Designing a minibinder against a CBS domain protein

The target, a CBS domain protein from Planctomycetia: MGTASTTPSALRVSSVMQHPVVKLHETDSIQDAVDQLNENHVSALPVVNDDDQLVGILTVTDLLRLVQDAEQSLEDRMTVYENCFWLTELIRDTLGNNEVTTAMSSKPVTAKPDDPLQRVANLMLDHQVHHIPITTEGKQLVGMVSSVDFVRLAATPA

The starting binder, 94 residues long: MLKFIDLPEGVDKKVKLSPNSPREVEVIALIEMEGEGILFGVAIHEGKLYVYLVRIEDGKIKSFPLFVASEIDDPAITEFSEALLEDLEEYLNQ

This is the structural model for those sequences.
């Protein structure tokens, strides 16, 4: 006498992903990215080319890393000089005019709309990332799942 | 379909507070999203509720921080966090 198996109700990524997706273009500047991150109150934006194919993801962490690298470069040169003006100029030159592609993660971890949600959870755990762009065949960007989306799903009444 | 489950005996319950912190905290409860195979870990640090995505591996909790309740300005998450705190208190007092 076996236990009857209940039909699993595995949620699919397409049912929880954010769409339409706020995104950056690969030729956008870091200044544009900061404006978009702030305007949309998000910590990451997918980056696409002219064909809406995903080419990367830009996160606040990426921007902080860029600032840290700029400070390290200036620090190396400033073994001769101590001047806050040099630090400010380097940061401005590094952040403001550079394309997002210089700071972004160019091989983001992705998932498909038809994937079970558990796969996204495992990708976040295994790769320690908060955002998973959702693509179809040919890297066409169709959505994004954030770690907050898991909580929002759990908090939503059935 | 969230369900508290018992912390397994002999599992190291310490996890990093955040990826960039050397500080560790203890997971005090586990919550399963039934039917989805997704597990959350809960910790309290400095009066704040921390929620982690977790998996138990090799006698340890592998964790990924999802949110800190007081740091997300989302009404649905706030309501969830308050309900979770009530349920957590009830669970821990059993």

The site centers on two helical stretches of the target, Leu117 to Asp126 and Ser147 to Ala155, flanked by loops around Leu11 and His130. The binder meets it with loops, strands and one helix. Every structure and binding verdict here is a prediction from a modeled interface, not a measurement. Each trial makes its swaps in the binder and is compared with the baseline, the best design so far.

Trial 1. Is the G35D, I38P variant predicted to gain or lose affinity? Result: It loses affinity. In a binder loop, Ile38 lies against the target's Leu117, Gln118, Ala121 and Phe150, whereas proline keeps only the last two. Asp35 finds no steady partner. The binder shifts and its Gly37 loses a backbone hydrogen bond to target Gln118, perhaps because proline constrains the loop.

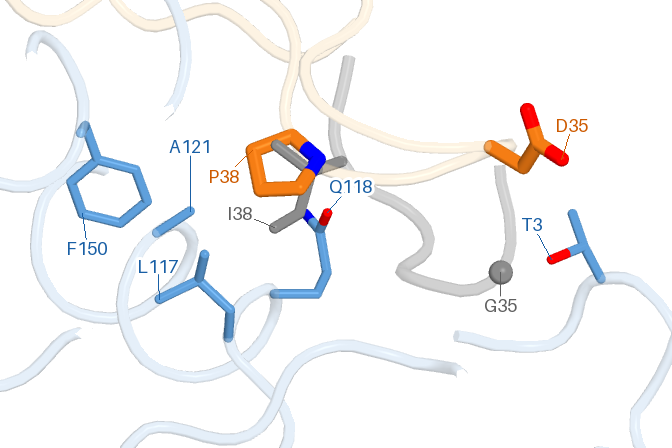
I38P and G35D near target Leu117, Gln118, Ala121 and Phe150, with old side chains gray, new ones orange and target residues blue. Each close-up shows one of several predicted models, with close polar atoms joined by dashes; only those that persist from model to model count as bonds in the text.

Trial 2. How would E36K, L53N, V54L and K62G change modeled engagement? Result: They weaken it greatly, leaving no reliable pose. In the baseline, binder Glu36 hydrogen-bonds to the backbone of target Leu11, Leu53 covers target Ala121 and Leu125, and Lys62 pairs with target Asp126. Val54 only grazes the target. Reversing one charge, deleting another and making a nonpolar contact polar could each contribute.

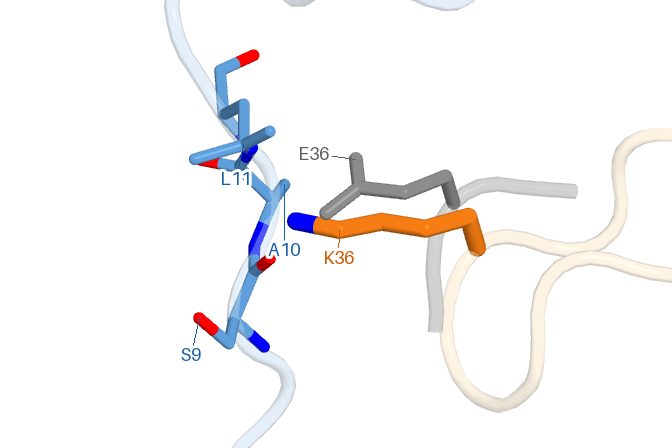
E36K, laid onto the baseline pose, beside target Ser9, Ala10 and Leu11.

Trial 3. Do L53R and F80L improve or spoil predicted binding? Result: They spoil it. On its binder strand, Arg53 still touches the target's Ala121 and Leu125 and adds a hydrogen bond to Asn122. On the binder helix, Leu80 retains target Val151 and Ala155 but loses Ala154. A charge beside nonpolar surface, or the missing ring, may cost more than the new bond repays.

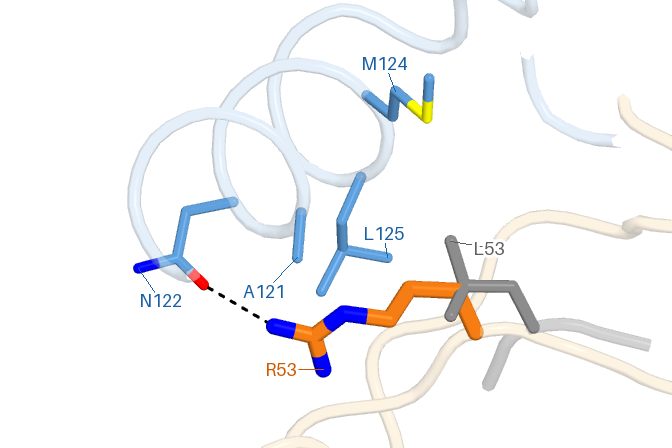
L53R among target Ala121, Asn122, Met124 and Leu125.

Trial 4. With E36I, F64P and A76M, does computed affinity rise or fall? Result: It falls. Binder Phe64 spans the target's Met124, Leu125 and Gln128 to His130; proline, a poor fit for most strands, reaches only Leu125 and Gln128. Ile36 touches target Leu11 but cannot hydrogen-bond through its side chain. Met76 gains contact with target Ala155 and Thr156, and the pose moves.

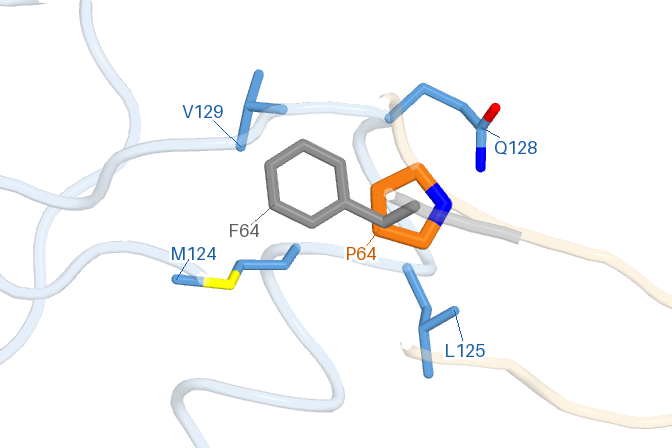
F64P, with the old binder laid onto the new pose, near target Met124, Leu125, Gln128 and Val129.

Trial 5. What do L2Y, S63R and F67K do to predicted engagement? Result: They weaken it sharply, and the model cannot place the binder confidently. Beforehand, binder Leu2 rests on target Ala154, Ser63 bonds through its backbone to target Gln128, and Phe67 covers target Val151. Putting a charged lysine against that valine is a plausible problem, though it is not tested alone.

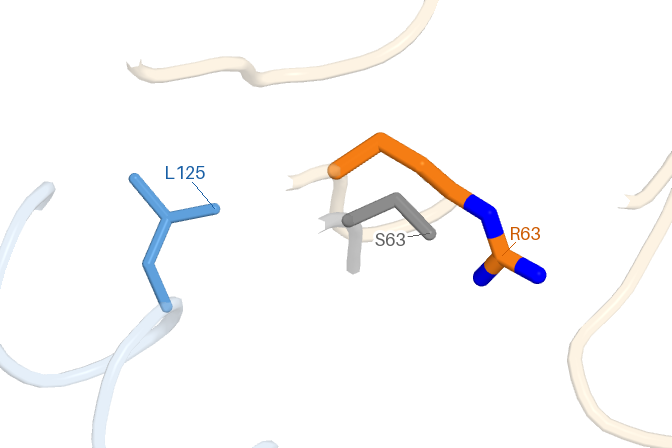
S63R near target Leu125.

Trial 6. Are L53V, R55N, F64S and F67W expected to help or harm binding? Result: They harm it badly, and no dependable complex emerges. Binder Arg55 normally hydrogen-bonds to the target's Asn122, lies on Leu125 and forms a salt bridge with Asp126, a pairing that neutral asparagine cannot make. Its neighbors Leu53 and Phe64 also shrink while Phe67 grows, so the cause stays uncertain.

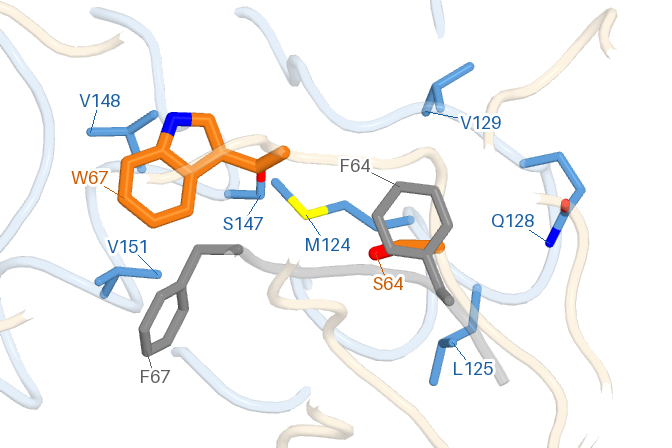
F64S and F67W facing target Met124, Leu125, Gln128, Val129, Ser147, Val148 and Val151.

Trial 7. Does the G10E, E36D, V54A, K62V variant gain or lose predicted affinity? Result: It loses affinity. Asp36 keeps the charge of glutamate but is one carbon shorter, and it no longer holds the target's Ala10 and Leu11, suggesting that reach matters. Val62 gives up the salt bridge to target Asp126. Binder positions 10 and 54 have little or no contact either way.

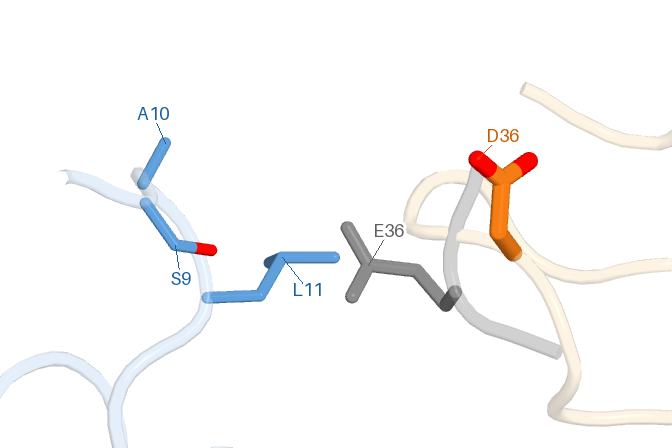
E36D beside target Ser9, Ala10 and Leu11.

Trial 8. How would M33L and L53A alter modeled engagement? Result: They strengthen it, and both enter the baseline. In its binder loop, Leu33 touches target Leu153 as well as Ala154, which methionine already reached. Binder Phe40 settles onto target Phe150 and Val151, while Ala53 surrenders most of leucine's contact. Better nonpolar packing on that target helix may outweigh the loss, but neither swap is isolated.

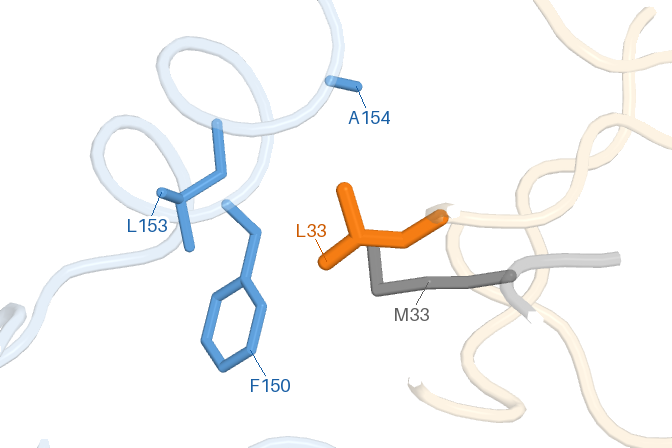
M33L against target Phe150, Leu153 and Ala154.

Trial 9. Would F64M and F80I improve or spoil computed binding? Result: They spoil it. Met64 picks up the target's Met124 but drops Leu125 and Val129, and Ile80 trades target Ala154 for Arg152. Binder Lys62 also comes off target Leu125. As in trial 3, an aliphatic residue at binder position 80 misses Ala154, hinting that the ring fits better.

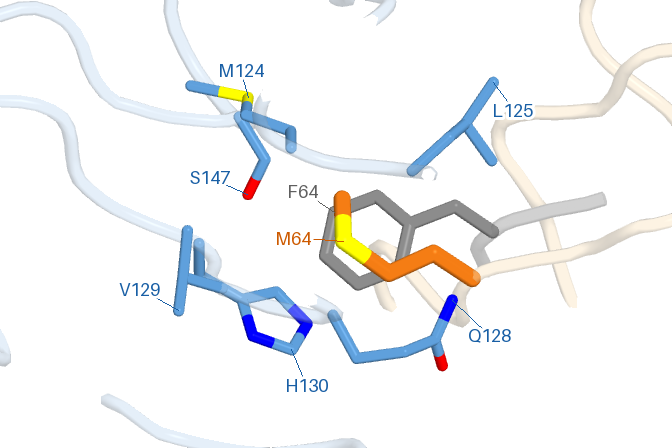
F64M near target Met124, Leu125 and Gln128 to His130.

Trial 10. Is affinity predicted to go up or down with P8S and R55S? Result: It goes far down, with no credible pose. Binder Pro8 has no steady target contact, so suspicion falls on Ser55, which is too short and neutral to replace arginine's links to target Asn122, Leu125 and Asp126. An effect of Ser8 on the fold remains possible.

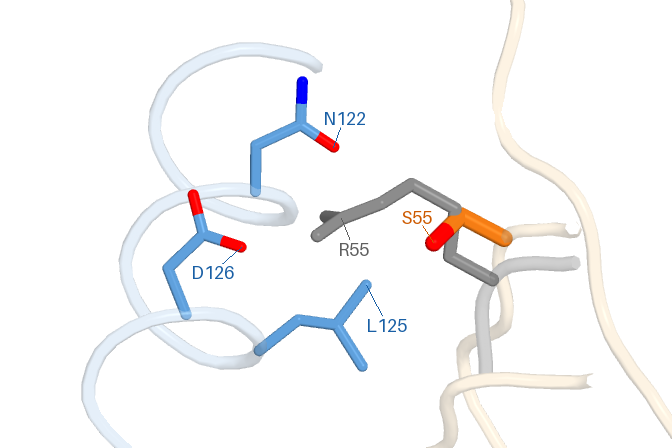
R55S opposite target Asn122, Leu125 and Asp126.

Trial 11. How does predicted engagement respond to G37L, I38A, F40L and E79N? Result: It weakens severely, and the binder's placement becomes unreliable. Binder Ile38 and Phe40 both press on target Phe150, so shrinking them probably strips away nonpolar packing. Leucine may also distort the loop where Gly37 bonds to target Gln118, and Asn79 shortens a side chain that meets target Ala155 and Thr156.

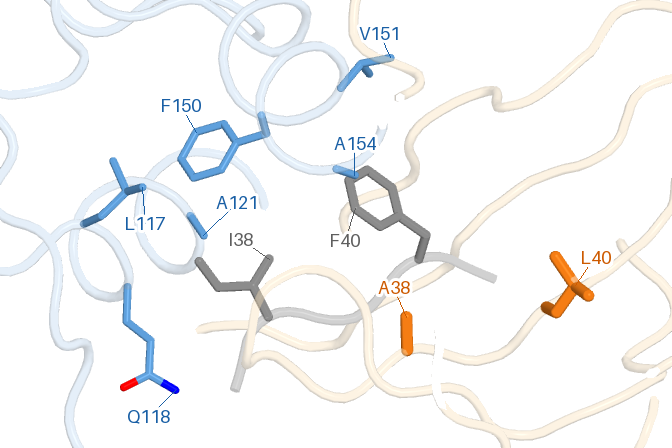
I38A and F40L, laid onto the baseline pose, near target Leu117, Ala121, Phe150, Val151 and Ala154.

Trial 12. Do F64N, P65L and I72E help or hurt modeled binding? Result: They help, and all three join the baseline. Asn64 replaces the ring's packing with hydrogen bonds to the target's His130 and to the backbone of Met124 and Val129. Leu65 adds a backbone bond to that histidine, while Glu72 only brushes target Tyr81. An amide can both donate and accept hydrogen bonds, which may suit this loop's available backbone.

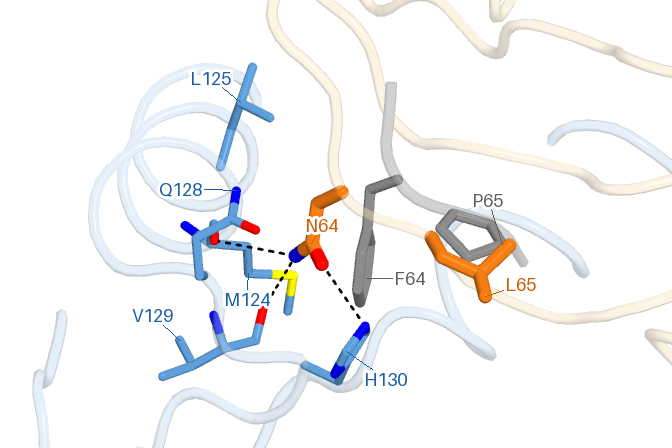
F64N and P65L beside target Met124, Leu125 and Gln128 to His130.

Trial 13. Does the F40Y, I56V, E71K variant gain or lose computed affinity? Result: It loses a great deal. Tyr40 hydrogen-bonds to the backbone of target Phe150 but leaves Val151. The pose shifts, separating binder Leu33 from target Ala154 and binder Ile38 from target Ala121. Val56 and Lys71 lose only glancing contacts, so the added hydroxyl may be disturbing a snug nonpolar fit.

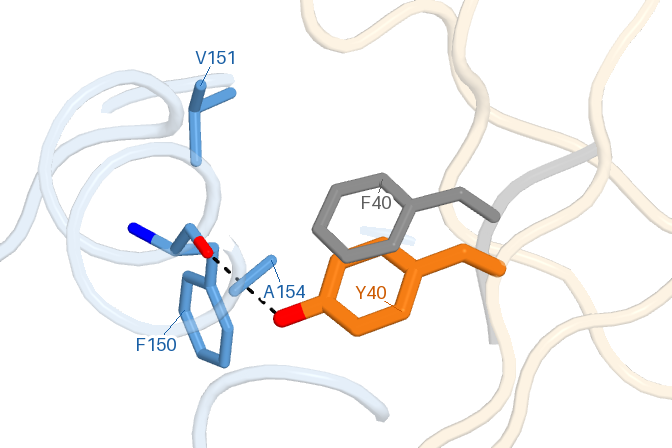
F40Y against target Phe150, Val151 and Ala154.

Trial 14. What would L33T, E36V and E71R do to expected engagement? Result: They weaken it greatly. Smaller, polar Thr33 loses target Leu153 and hardly reaches Ala154. Val36 abandons glutamate's hydrogen bonds to target Ser9, Ala10 and Leu11 and lies on Phe150 and Leu153 instead, while Arg71 makes no steady contact. The binder shifts, plausibly because this loop has lost two anchors.

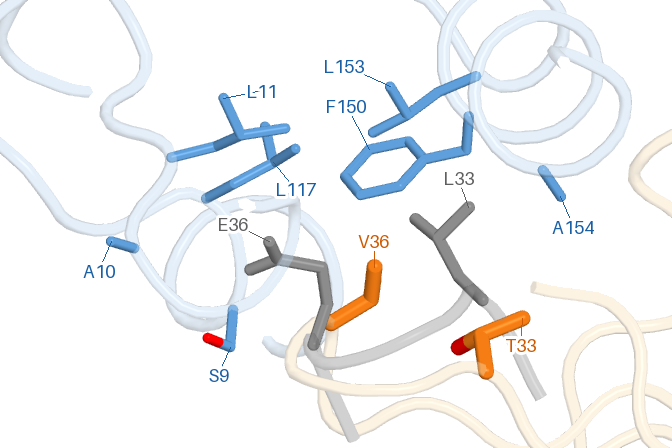
E36V and L33T near target Ser9 to Leu11, Phe150, Leu153 and Ala154.

Trial 15. Should G35S, N64Y and L65I improve or spoil predicted binding? Result: They spoil it badly, leaving no trustworthy pose. Tyr64 removes the amide that bonds to target Met124, Val129 and His130, though bulk alone is a weak explanation because phenylalanine fit earlier. Ile65 adds branching beside the backbone bond to target His130, and Ser35 replaces a flexible glycine with no steady contact.

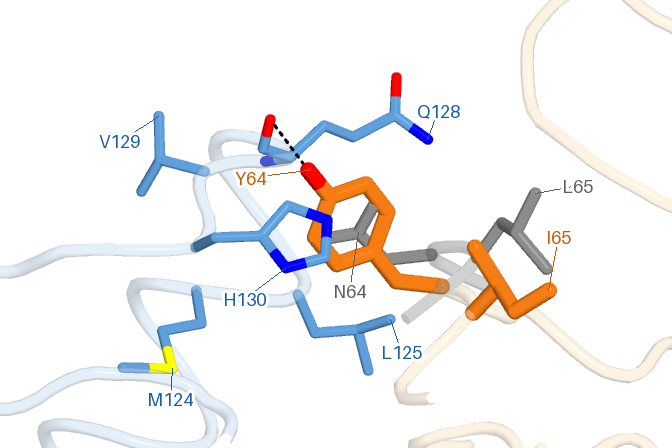
N64Y and L65I near target Met124, Leu125 and Gln128 to His130.

Trial 16. With R55H and E71Y, is affinity expected to rise or fall? Result: It falls steeply, and no convincing complex forms in the model. Histidine is shorter than arginine and mostly neutral, so it probably cannot sustain the salt bridge to target Asp126. Binder Glu71 only skims target Thr79, making position 55 the likelier cause.

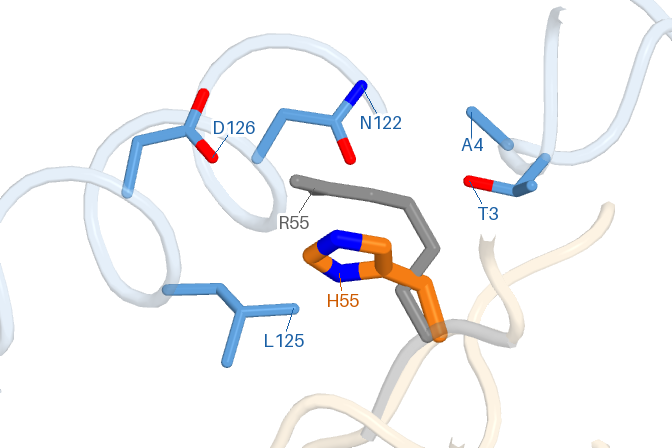
R55H, laid onto the baseline pose, near target Asn122, Leu125 and Asp126.

Trial 17. How would L39F, A53L, L65M and L85E change modeled engagement? Result: They strengthen it, and all four are kept. Restored Leu53 covers the target's Ala121, Met124 and Leu125, a nonpolar patch that alanine hardly reached. Met65 keeps the backbone bond to target His130, and as the pose shifts, binder Gly37 regains its bond to target Gln118. Phe39 and Glu85 make no steady target contact. Leu53 is the most visible gain, but the credit cannot be divided.

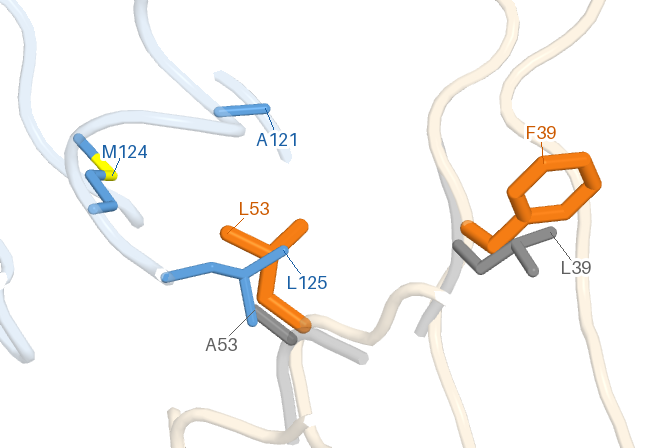
A53L and L39F, shown with target Ala121, Met124 and Leu125.

The design from trial 17 is the best overall and is predicted to bind far better than the start. Its net swaps are M33L, L39F, F64N, P65M, I72E and L85E.

Final sequence: MLKFIDLPEGVDKKVKLSPNSPREVEVIALIELEGEGIFFGVAIHEGKLYVYLVRIEDGKIKSNMLFVASEEDDPAITEFSEALEEDLEEYLNQ

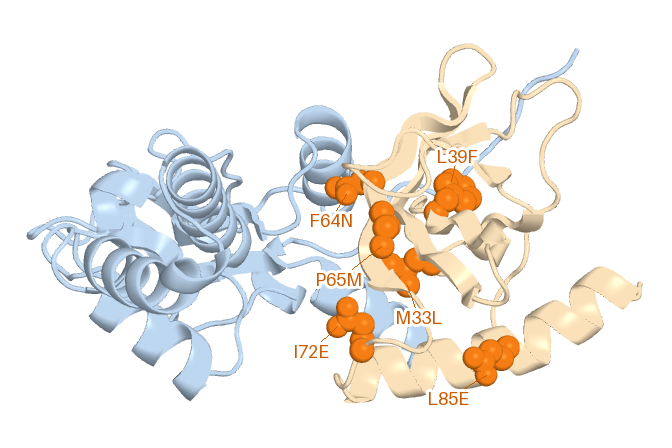
The final complex, with the target pale blue, the binder pale orange and side chains that differ from the start as orange spheres.

What does this target want? The predictions favor a nonpolar center with well-placed polar edges, although every trial combines swaps, so single preferences are inferences. Binder Leu33, Ile38, Phe40, Phe67 and Phe80 cover the target helix from Phe150 to Ala154, with Ile38 also reaching Leu117 and Ala121. At binder position 53, leucine fills the patch around target Leu125, though alanine is tolerated.

At the edges, the models favor long, positive Arg55 and Lys62 opposite target Asp126, and a full-length Glu36 reaching target Ser9 to Leu11. They also favor Asn64 bonding to target Met124, Val129 and His130, supported by backbone bonds from binder positions 37, 63 and 65.

The predictions argue against replacing Arg55 or Glu36, since every variant that does so fares worse. They also discourage proline at binder positions 38 and 64, smaller side chains at 38, 40 and 80, and polar groups in the nonpolar center, even when these bring a new hydrogen bond.